# Tuning an antibody Fv against a PilZ domain-containing protein

The target is a PilZ domain-containing protein from Shewanellaceae. Its site spans several strands and nearby loops, mixing charged and polar side chains with nonpolar patches rich in proline.

Target sequence: MPTTEKRRSTRIELDYLKVQLEWTDDNGLPRHQIVSCMDISQIGIRFECPFPFSLGSYVCITFNPGTDIAISVTGQVCRCATQALDTFHVALQINLEDAPQDFGEMN

Starting Fv: VH: EVQLEQSGAELMKPGASVKISCKATGYTFNLVSAEWIKQRPGHSLEWIGEILLFDGKTYYNEKVKGKVTFTADASSNTAYMQLSSLTSEDSAVYYCARRDDDHIYWGQGTTLTVSS VL: DIELTQSPATLSVTPGDSVSLSCRASQSIYRVLHWYQQKSHESPRLLIKYATTLVSGIPSRFSGSGSGTDFTLSINSVETEDFGVYFCQQDFQLPYTFGGGTKLDIK

Structure prediction before any mutation:
Amino acid sequence: MPTTEKRRSTRIELDYLKVQLEWTDDNGLPRHQIVSCMDISQIGIRFECPFPFSLGSYVCITFNPGTDIAISVTGQVCRCATQALDTFHVALQINLEDAPQDFGEMN
Amino acid sequence: EVQLEQSGAELMKPGASVKISCKATGYTFNLVSAEWIKQRPGHSLEWIGEILLFDGKTYYNEKVKGKVTFTADASSNTAYMQLSSLTSEDSAVYYCARRDDDHIYWGQGTTLTVSS
Amino acid sequence: DIELTQSPATLSVTPGDSVSLSCRASQSIYRVLHWYQQKSHESPRLLIKYATTLVSGIPSRFSGSGSGTDFTLSINSVETEDFGVYFCQQDFQLPYTFGGGTKLDIK
């Protein structure tokens, strides 16, 4: 029986938490977008988007944007799954060495 | 509800500079950017650019390169747009807009008139 | 720059008529398109976000459809308060752009 690993003990579900994304698109143009963060763990962030991301893209994600406690991390897209017409769930893999010390306590 | 109040109308001479303000009140903690939009009589809306409030990064429409400068003051929840070297082409209504995930909020507009 | 083309430029109707306003993008913007109403001497008011989502407080006679390059704003049974100019706007790619507008006039 295959074991599906779910990181429930290390994952915080962040329904409707707003985050700012910044990245360079496939055409080399700068982009930014506010999206809803779905969950966050020590190694990954998942968000919902009205457009897809290319696997391997680097994305800067900022928590608590517009405040003096804003924290930014950079991740790499490791999954992009279609949920509905033009609705996508995107997963970023983050490098813990680049994350702020209190990243896992963002909620 | 978020409310945006812009500074009042300005009558300016060519060559001068003007600074337009946009103060946000209400539930402002979710606001992440301030955008500026120009509307000349008989023309459509033109996006001038924006400032991201958490780090102060700015994005300008290339058409206004060198004409505008954005700043923001987090302590007063006020965004600013400075227009320099004014010409009659700068006569317009200028709107600020601030967004969260669910809404975009618009100020009432600031009428700028540049006349010789 | 992504060009948004609205048609018709002017639409004259009698209250009670149902209408559809078109917005066409010069390249795919997925569903990252928003509809605004602007009445004389007022700032724009957001009606529809992300092509189809009705903004809270906007009457249900307004609806949006489309994705990719072709988008439609529909008003079922126009009321006298609906006359004004309607703009589409994309914030998919910098610089953000607006359509030229459709003026909805009383016949």
């Amino acid at each position: 029986m295959p074991t599906t690993e779910k990181r429930r003990s290390t994952r915080i579900e962040l329904d409707y938490l707003k985050v700012q994304l910044e990245w360079t698109d496939d055409n080399g143009l700068p982009r930014h977008q506010i999206v809803s963060c779905m969950d966050i763990s020590q190694i990954g962030i998942r968000f919902e988007c009205p457009f897809p991301f290319s696997l391997g893209s680097y994305v800067c994600i900022t928590f608590n944007p517009g405040t003096d406690i804003a924290i930014s991390v950079t991740g790499q897209v490791c999954r992009c799954a279609t949920q509905a017409l033009d609705t996508f769930h995107v997963a970023l893999q983050i490098n813990l060495e680049d994350a702020p010390q209190d990243f896992g306590e963002m909620n | 509800e978020v409310q945006l109040e812009q500074s009042g109308a300005e009558l300016m001479k060519p060559g001068a500079s003007v600074k337009i303000s946009c103060k946000a009140t209400g539930y402002t903690f979710n606001l992440v950017s301030a955008e500026w939009i120009k509307q000349r009589p008989g023309h459509s809306l033109e996006w001038i650019g924006e400032i991201l409030l958490f780090d102060g990064k700015t994005y300008y429409n290339e058409k206004v390169k060198g004409k505008v400068t954005f700043t923001a003051d987090a302590s007063s929840n006020t965004a600013y747009m400075q227009l320099s070297s004014l010409t009659s082409e700068d006569s317009a209504v200028y709107y600020c807009a601030r967004r969260d995930d669910d809404h975009i909020y618009w100020g009432q507009g600031t009428t700028l008139t540049v006349s010789s | 720059d992504i060009e948004l083309t609205q048609s018709p430029a002017t639409l004259s109707v009698t209250p009670g008529d149902s209408v559809s306003l078109s917005c066409r993008a010069s390249q795919s913007i997925y569903r990252v398109l928003h509809w605004y109403q602007q009445k004389s001497h007022e700032s724009p008011r957001l009606l529809i976000k992300y092509a189809t989502t009705l903004v809270s407080g906007i009457p249900s006679r307004f609806s949006g459809s489309g994705s990719g390059t072709d988008f439609t704003l529909s008003i079922n049974s126009v009321e006298t308060e609906d006359f004004g100019v309607y703009f589409c706007q994309q914030d998919f790619q910098l610089p953000y752009t607006f359509g030229g507008g459709t003026k909805l006039d009383i016949k």

Numbering is sequential along each chain rather than by an antibody scheme. The target's strands present K18, E22, P30, R31, H32, Q33 and I34, and its loops add P50, F51, P52, P65 and D86. Every structure and every effect on binding here is computed, not measured. Each step makes swaps in the parent, the best design so far.

## Step 1

Q: What happens with heavy-chain V32T and light-chain R31H?

A: The variant is a poorer predicted binder, so the parent stays. Heavy-chain V32 rests against target I34 and P65, while light-chain R31 hydrogen-bonds to target T87 and the D86 backbone. Threonine adds polarity and histidine shortens the reach, but the variant cannot be placed reliably, so its contacts are unknown.

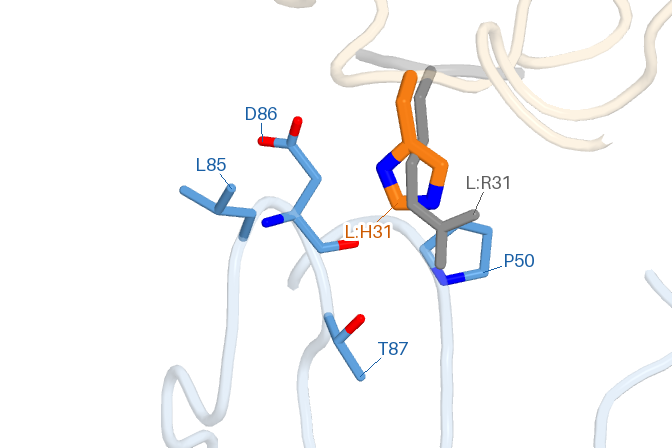
Light-chain R31H is shown near target P50, D86 and T87, with the old side chain gray, the new one orange and target residues blue. Dashes in these pictures mark polar contacts in a single prediction; the text counts only contacts that most of the models share.

## Step 2

Q: How do heavy-chain V32I and light-chain Y96L fare?

A: They are computed to be unfavorable and are dropped. Leucine lacks the hydroxyl that light-chain Y96 offers to target H32, and isoleucine adds bulk beside target I34 and P65. Either could matter, and the modelled complex is too uncertain to say which.

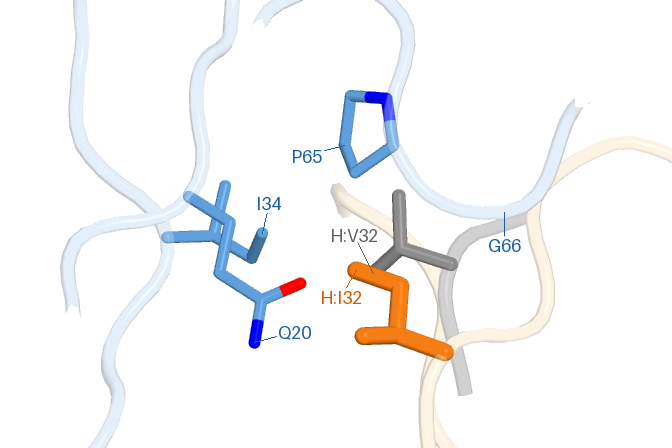
Heavy-chain V32I appears with target Q20, I34, P65 and G66.

## Step 3

Q: What follows from heavy-chain D101E and light-chain Y30I?

A: This pair is expected to reduce affinity, and the parent stands. Heavy-chain D101 lies against target K18, and light-chain Y30 against target F51, P52 and D86. Losing the broad aromatic face may be costly, though there is no dependable structure to check.

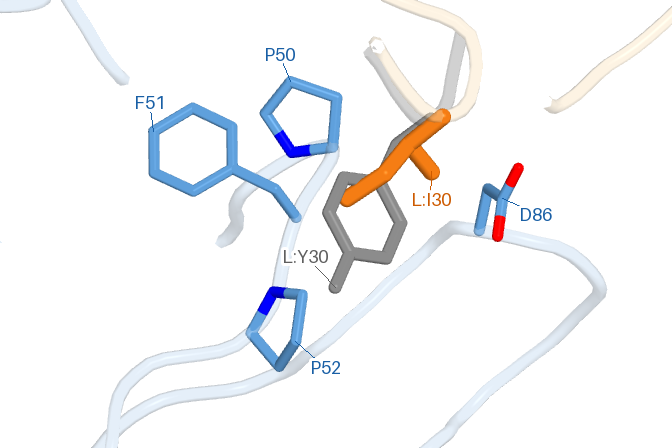
Light-chain Y30I, laid onto the parent's pose, is shown with target F51, P52 and D86.

## Step 4

Q: What do heavy-chain L52Y and light-chain Y96N do?

A: They give a poorer predicted binder, which is set aside. Heavy-chain L52 only grazes target Q20, E22 and H32, and tyrosine would need more room. Asparagine may be too short to keep the light-chain hydrogen bond to target H32. The new contacts are unresolved.

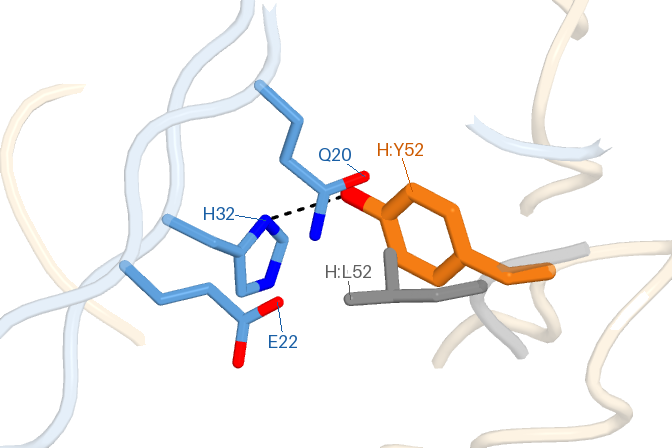
Heavy-chain L52Y is drawn beside target Q20, E22 and H32.

## Step 5

Q: How does heavy-chain F29E/V32E/D101L with light-chain Y30N compare?

A: The set is computed to be unfavorable and is discarded. It puts a charge where heavy-chain V32 meets nonpolar target I34 and P65, and removes the light-chain ring lying on target F51 and P52. With four swaps and an uncertain placement, none can be singled out.

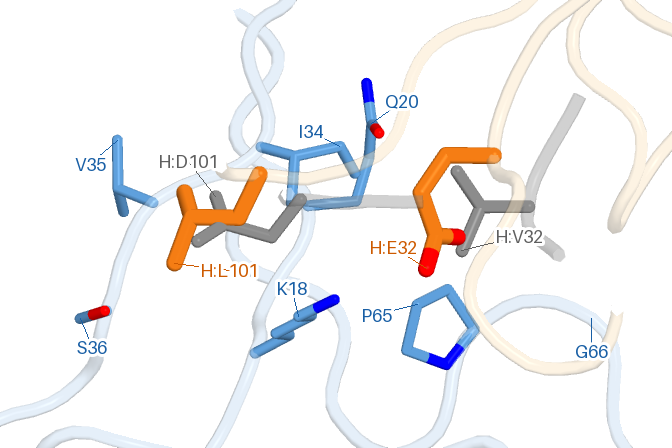
Heavy-chain V32E/D101L is shown near target K18, Q20, I34 and P65.

## Step 6

Q: What comes of heavy-chain Y59S with light-chain Y30L/R31L/F92D?

A: Affinity is expected to fall, so the parent remains. Three aromatic rings disappear: heavy-chain Y59 from target H32, and light-chain Y30 and F92 from target F51. The arginine that bonds to target D86 and T87 goes too. Lost packing is a plausible cause, but no trustworthy complex emerges.

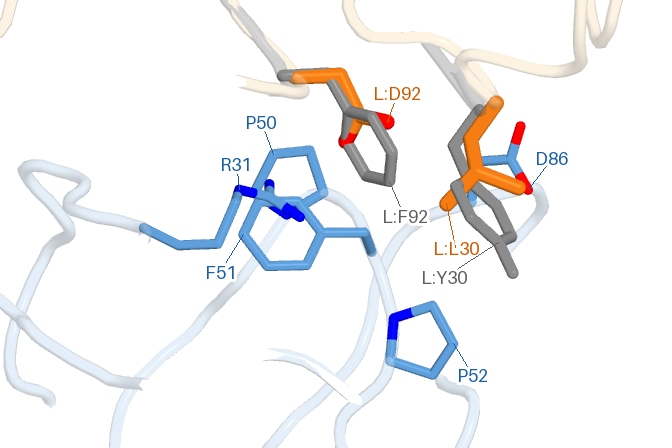
Light-chain Y30L/F92D, laid onto the parent's pose, appears with target R31, F51 and P52.

## Step 7

Q: What about heavy-chain E50R/L52F/Y59Q with light-chain F92Y?

A: This is a poorer predicted binder and is not kept. In the parent, heavy-chain E50 hydrogen-bonds to target H32, and heavy-chain Y59 to target E22. Reversing a charge while reshaping its neighbors may upset that polar patch, although the variant's position is unclear.

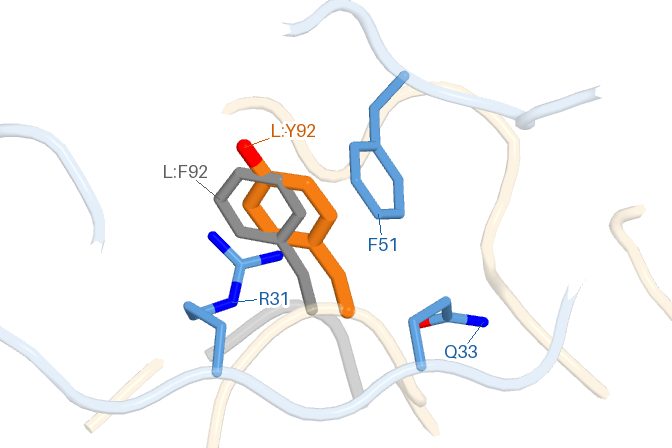
Light-chain F92Y is drawn with target R31, Q33 and F51.

## Step 8

Q: How does light-chain Y50W/F92Y fare?

A: Predicted binding is about unchanged, and the parent stays. Tryptophan still covers target P50 but loses the hydrogen bond to target Q33. Light-chain Y92 keeps the backbone bond to target R31 and the packing against R31 and F51. New contacts, from heavy-chain F54 to target E22 and light-chain S67 to target D86, may offset the loss.

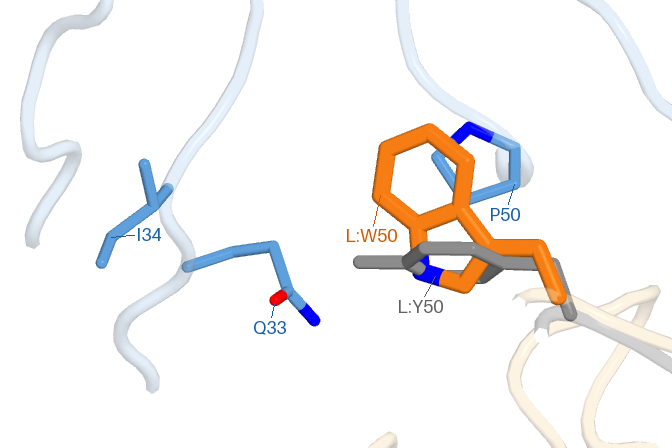
Light-chain Y50W is shown beside target Q33, I34 and P50.

## Step 9

Q: What happens with heavy-chain E50L and light-chain L94H?

A: The pair is computed to be roughly neutral and is not adopted. Leucine cannot reproduce the hydrogen bond from heavy-chain E50 to target H32, and histidine replaces a leucine touching target P30. The variant has no reliable placement, so contacts do not explain the tie.

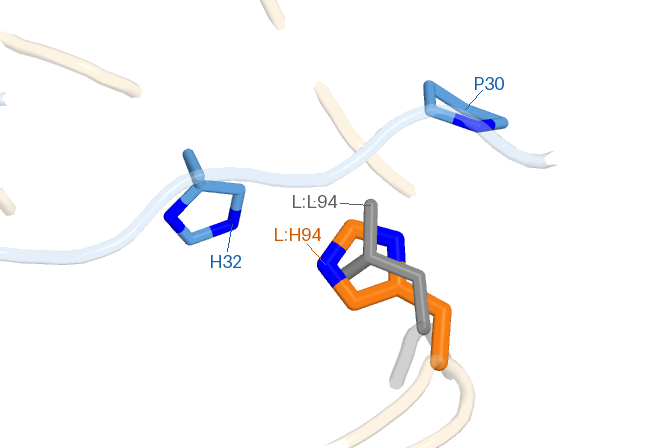
Light-chain L94H appears next to target P30 and H32.

## Step 10

Q: What do heavy-chain D101V and light-chain R31N do?

A: They give a far better predicted binder, which becomes the parent. Where the aspartate met only target K18, valine also reaches I34 and P65, suggesting that a branched nonpolar side chain suits this patch. Heavy-chain D102 gains a salt bridge to target K18, while heavy-chain V32 leaves target I34.

Light-chain N31 still touches target D86 but gives up the arginine's hydrogen bonds and its contact with target P50. Light-chain framework residue S67 now bonds to target D86. Since the swaps come together, neither earns the credit alone.

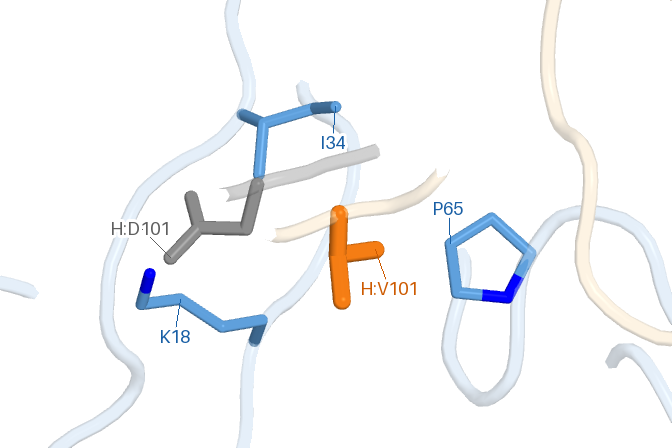
Heavy-chain D101V is shown with target K18, I34 and P65, the old binder laid onto the new pose.

## Step 11

Q: How does heavy-chain L31I/Y59F compare?

A: It is expected to reduce affinity sharply and is dropped. Heavy-chain L31 just brushes target G66, and heavy-chain Y59 now lies against target P30 and H32. Moving a branch and removing a hydroxyl look mild. With the new complex uncertain, the size of the loss is unexplained.

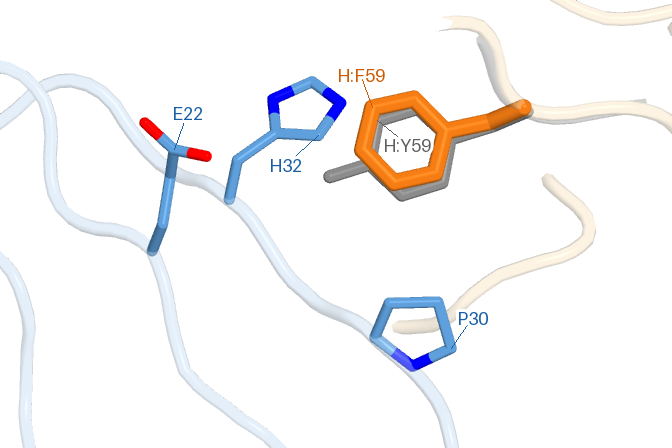
Heavy-chain Y59F is drawn near target E22, P30 and H32.

## Step 12

Q: What follows from light-chain V32I/D91W?

A: The result is a poorer predicted binder, so the parent stands. Isoleucine keeps valine's contacts with target P50 and F51. Light-chain W91 makes a backbone hydrogen bond to target Q33, which the aspartate hardly reached. However, light-chain Y50 and Y96 lose their bonds to target Q33 and H32, perhaps displaced by the added bulk.

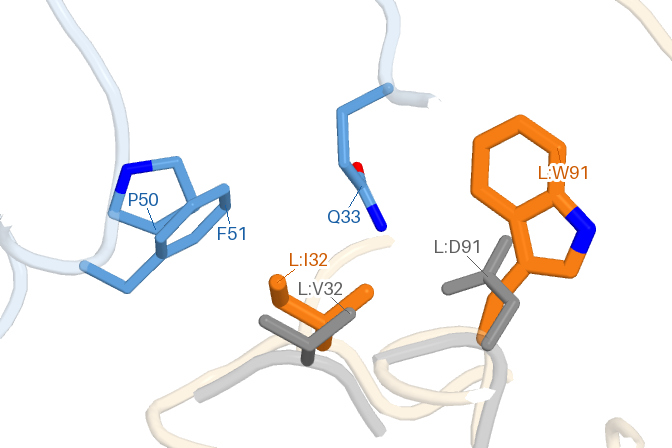
Light-chain V32I/D91W appears with target Q33, P50 and F51.

## Step 13

Q: What comes of heavy-chain F54Y/V101Y with light-chain Y30V/V32M?

A: The set is computed to be strongly unfavorable and is discarded. Tyrosine may be too large for valine's place among target K18, I34 and P65, and the light chain loses a ring from target F51, P52 and F88. Without a dependable structure, both explanations are tentative.

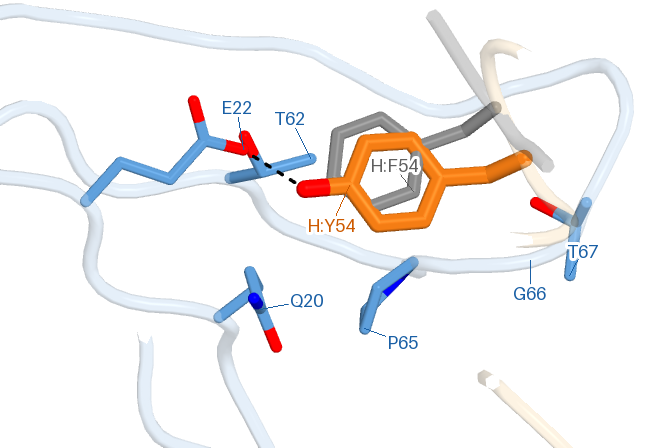
Heavy-chain F54Y is shown near target Q20, E22, T62 and P65.

## Step 14

Q: How does heavy-chain F29L/V101A fare?

A: It is a far poorer predicted binder, and the parent remains. Alanine keeps target K18 but no longer reaches I34 or P65, a likely source of the loss. Heavy-chain F29 only skims target G66 and T67, and leucine there finds no lasting contact. Heavy-chain F54 picks up target A70, apparently too little to compensate.

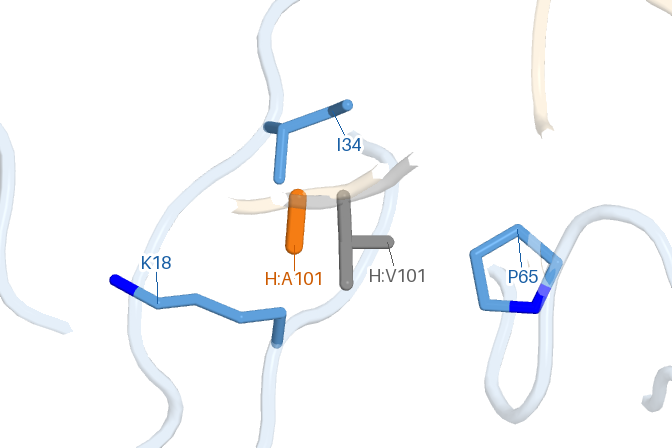
Heavy-chain V101A is drawn with target K18, I34 and P65.

## Step 15

Q: What about heavy-chain D55E/Y59H?

A: The pair is expected to enhance affinity and is carried forward. Glutamate, like aspartate, leaves a negative charge near target E22. Histidine keeps tyrosine's packing on target P30 but not on H32, and heavy-chain F54 gains target A70. These contacts do not clearly account for the improvement.

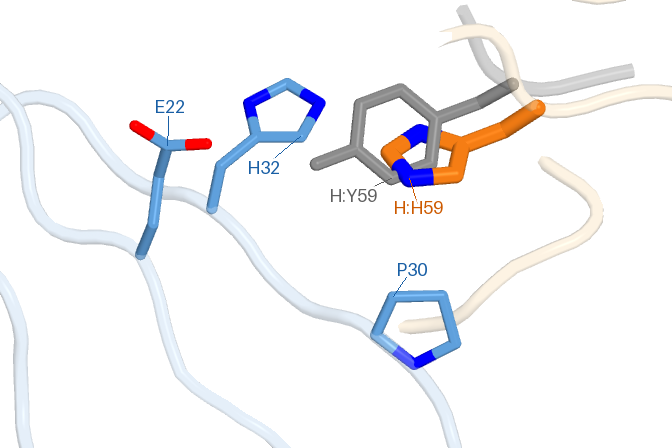
Heavy-chain Y59H appears beside target E22, P30 and H32.

## Step 16

Q: What happens with heavy-chain D100G and light-chain L94Q?

A: They are computed to be strongly unfavorable and are dropped. Glutamine only grazes target P30, where leucine packed, and light-chain Y96 loses its bond to target H32. Heavy-chain position 100 scarcely meets the target either way, yet its neighbors suffer: V101 loses target P65, and D102 its salt bridge to target K18. Glycine may loosen this CDR-H3 loop.

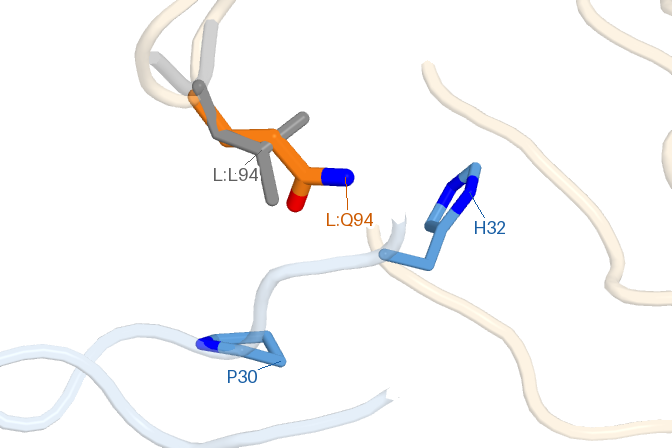
Light-chain L94Q is shown with target P30 and H32.

## Step 17

Q: How does heavy-chain F29N/F54G/E55N/H59F compare?

A: It is a better predicted binder and becomes the parent. Heavy-chain N55 hydrogen-bonds to target E22, plausibly relieving repulsion between two acids, and heavy-chain F59 covers both target P30 and H32. Glycine gives up the ring's contacts with target T62 and A70, while heavy-chain position 29 stays peripheral. The share of each swap is unknown.

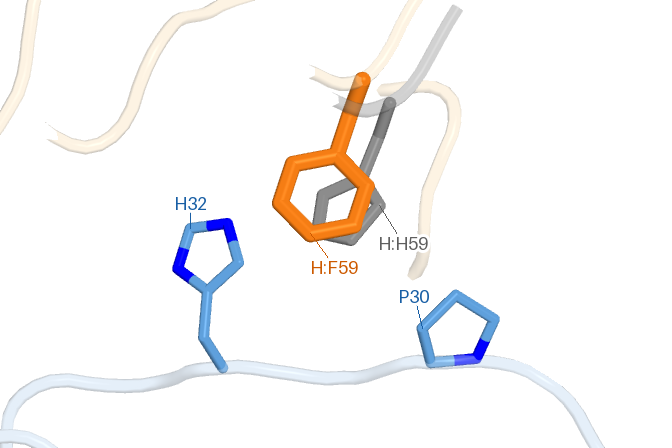
Heavy-chain H59F is drawn against target P30 and H32.

## The final design

The design from step 17 is the best overall, a far better predicted binder than the start, with a confidently modelled interface. It carries heavy-chain F29N/F54G/D55N/Y59F/D101V and light-chain R31N.

Final Fv: VH: EVQLEQSGAELMKPGASVKISCKATGYTNNLVSAEWIKQRPGHSLEWIGEILLGNGKTFYNEKVKGKVTFTADASSNTAYMQLSSLTSEDSAVYYCARRDVDHIYWGQGTTLTVSS VL: DIELTQSPATLSVTPGDSVSLSCRASQSIYNVLHWYQQKSHESPRLLIKYATTLVSGIPSRFSGSGSGTDFTLSINSVETEDFGVYFCQQDFQLPYTFGGGTKLDIK

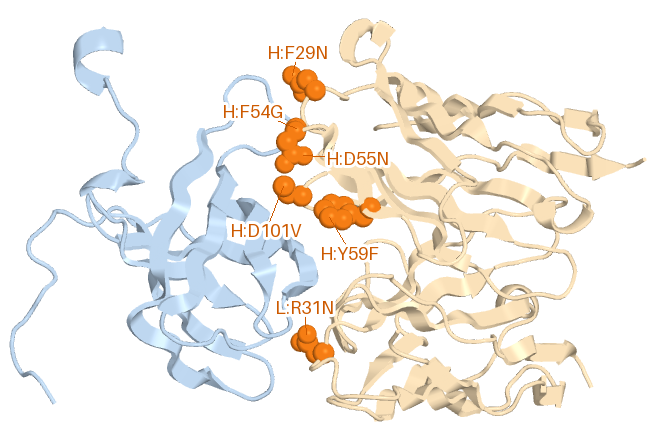
The whole final complex is shown with the target pale blue, the binder pale orange and the side chains that differ from the start as orange spheres.

## What this target wants

Every step combines swaps, so preferences at single positions are inferences. On the heavy chain, the predictions favor a compact, branched nonpolar residue at 101 against target K18, I34 and P65, flanked by V32 on the proline and D102 pairing with the lysine. Target E22 is served by a neutral hydrogen-bonding partner at heavy-chain 55 and a positive charge at 57. Heavy-chain E50, L52 and an aromatic ring at 59 surround target H32.

On the light chain, the predictions favor aromatic Y30 and F92, with small nonpolar V32, around target F51. Light-chain Y50 and Y96 supply hydrogen bonds to target Q33 and H32, while the small polar light-chain residues N31 and S67 meet target D86.

The predictions disfavor combinations that strip the ring from light-chain 30 or 96, add bulk at light-chain 91, put glycine at heavy-chain 100, or replace heavy-chain V101 with something much smaller or larger.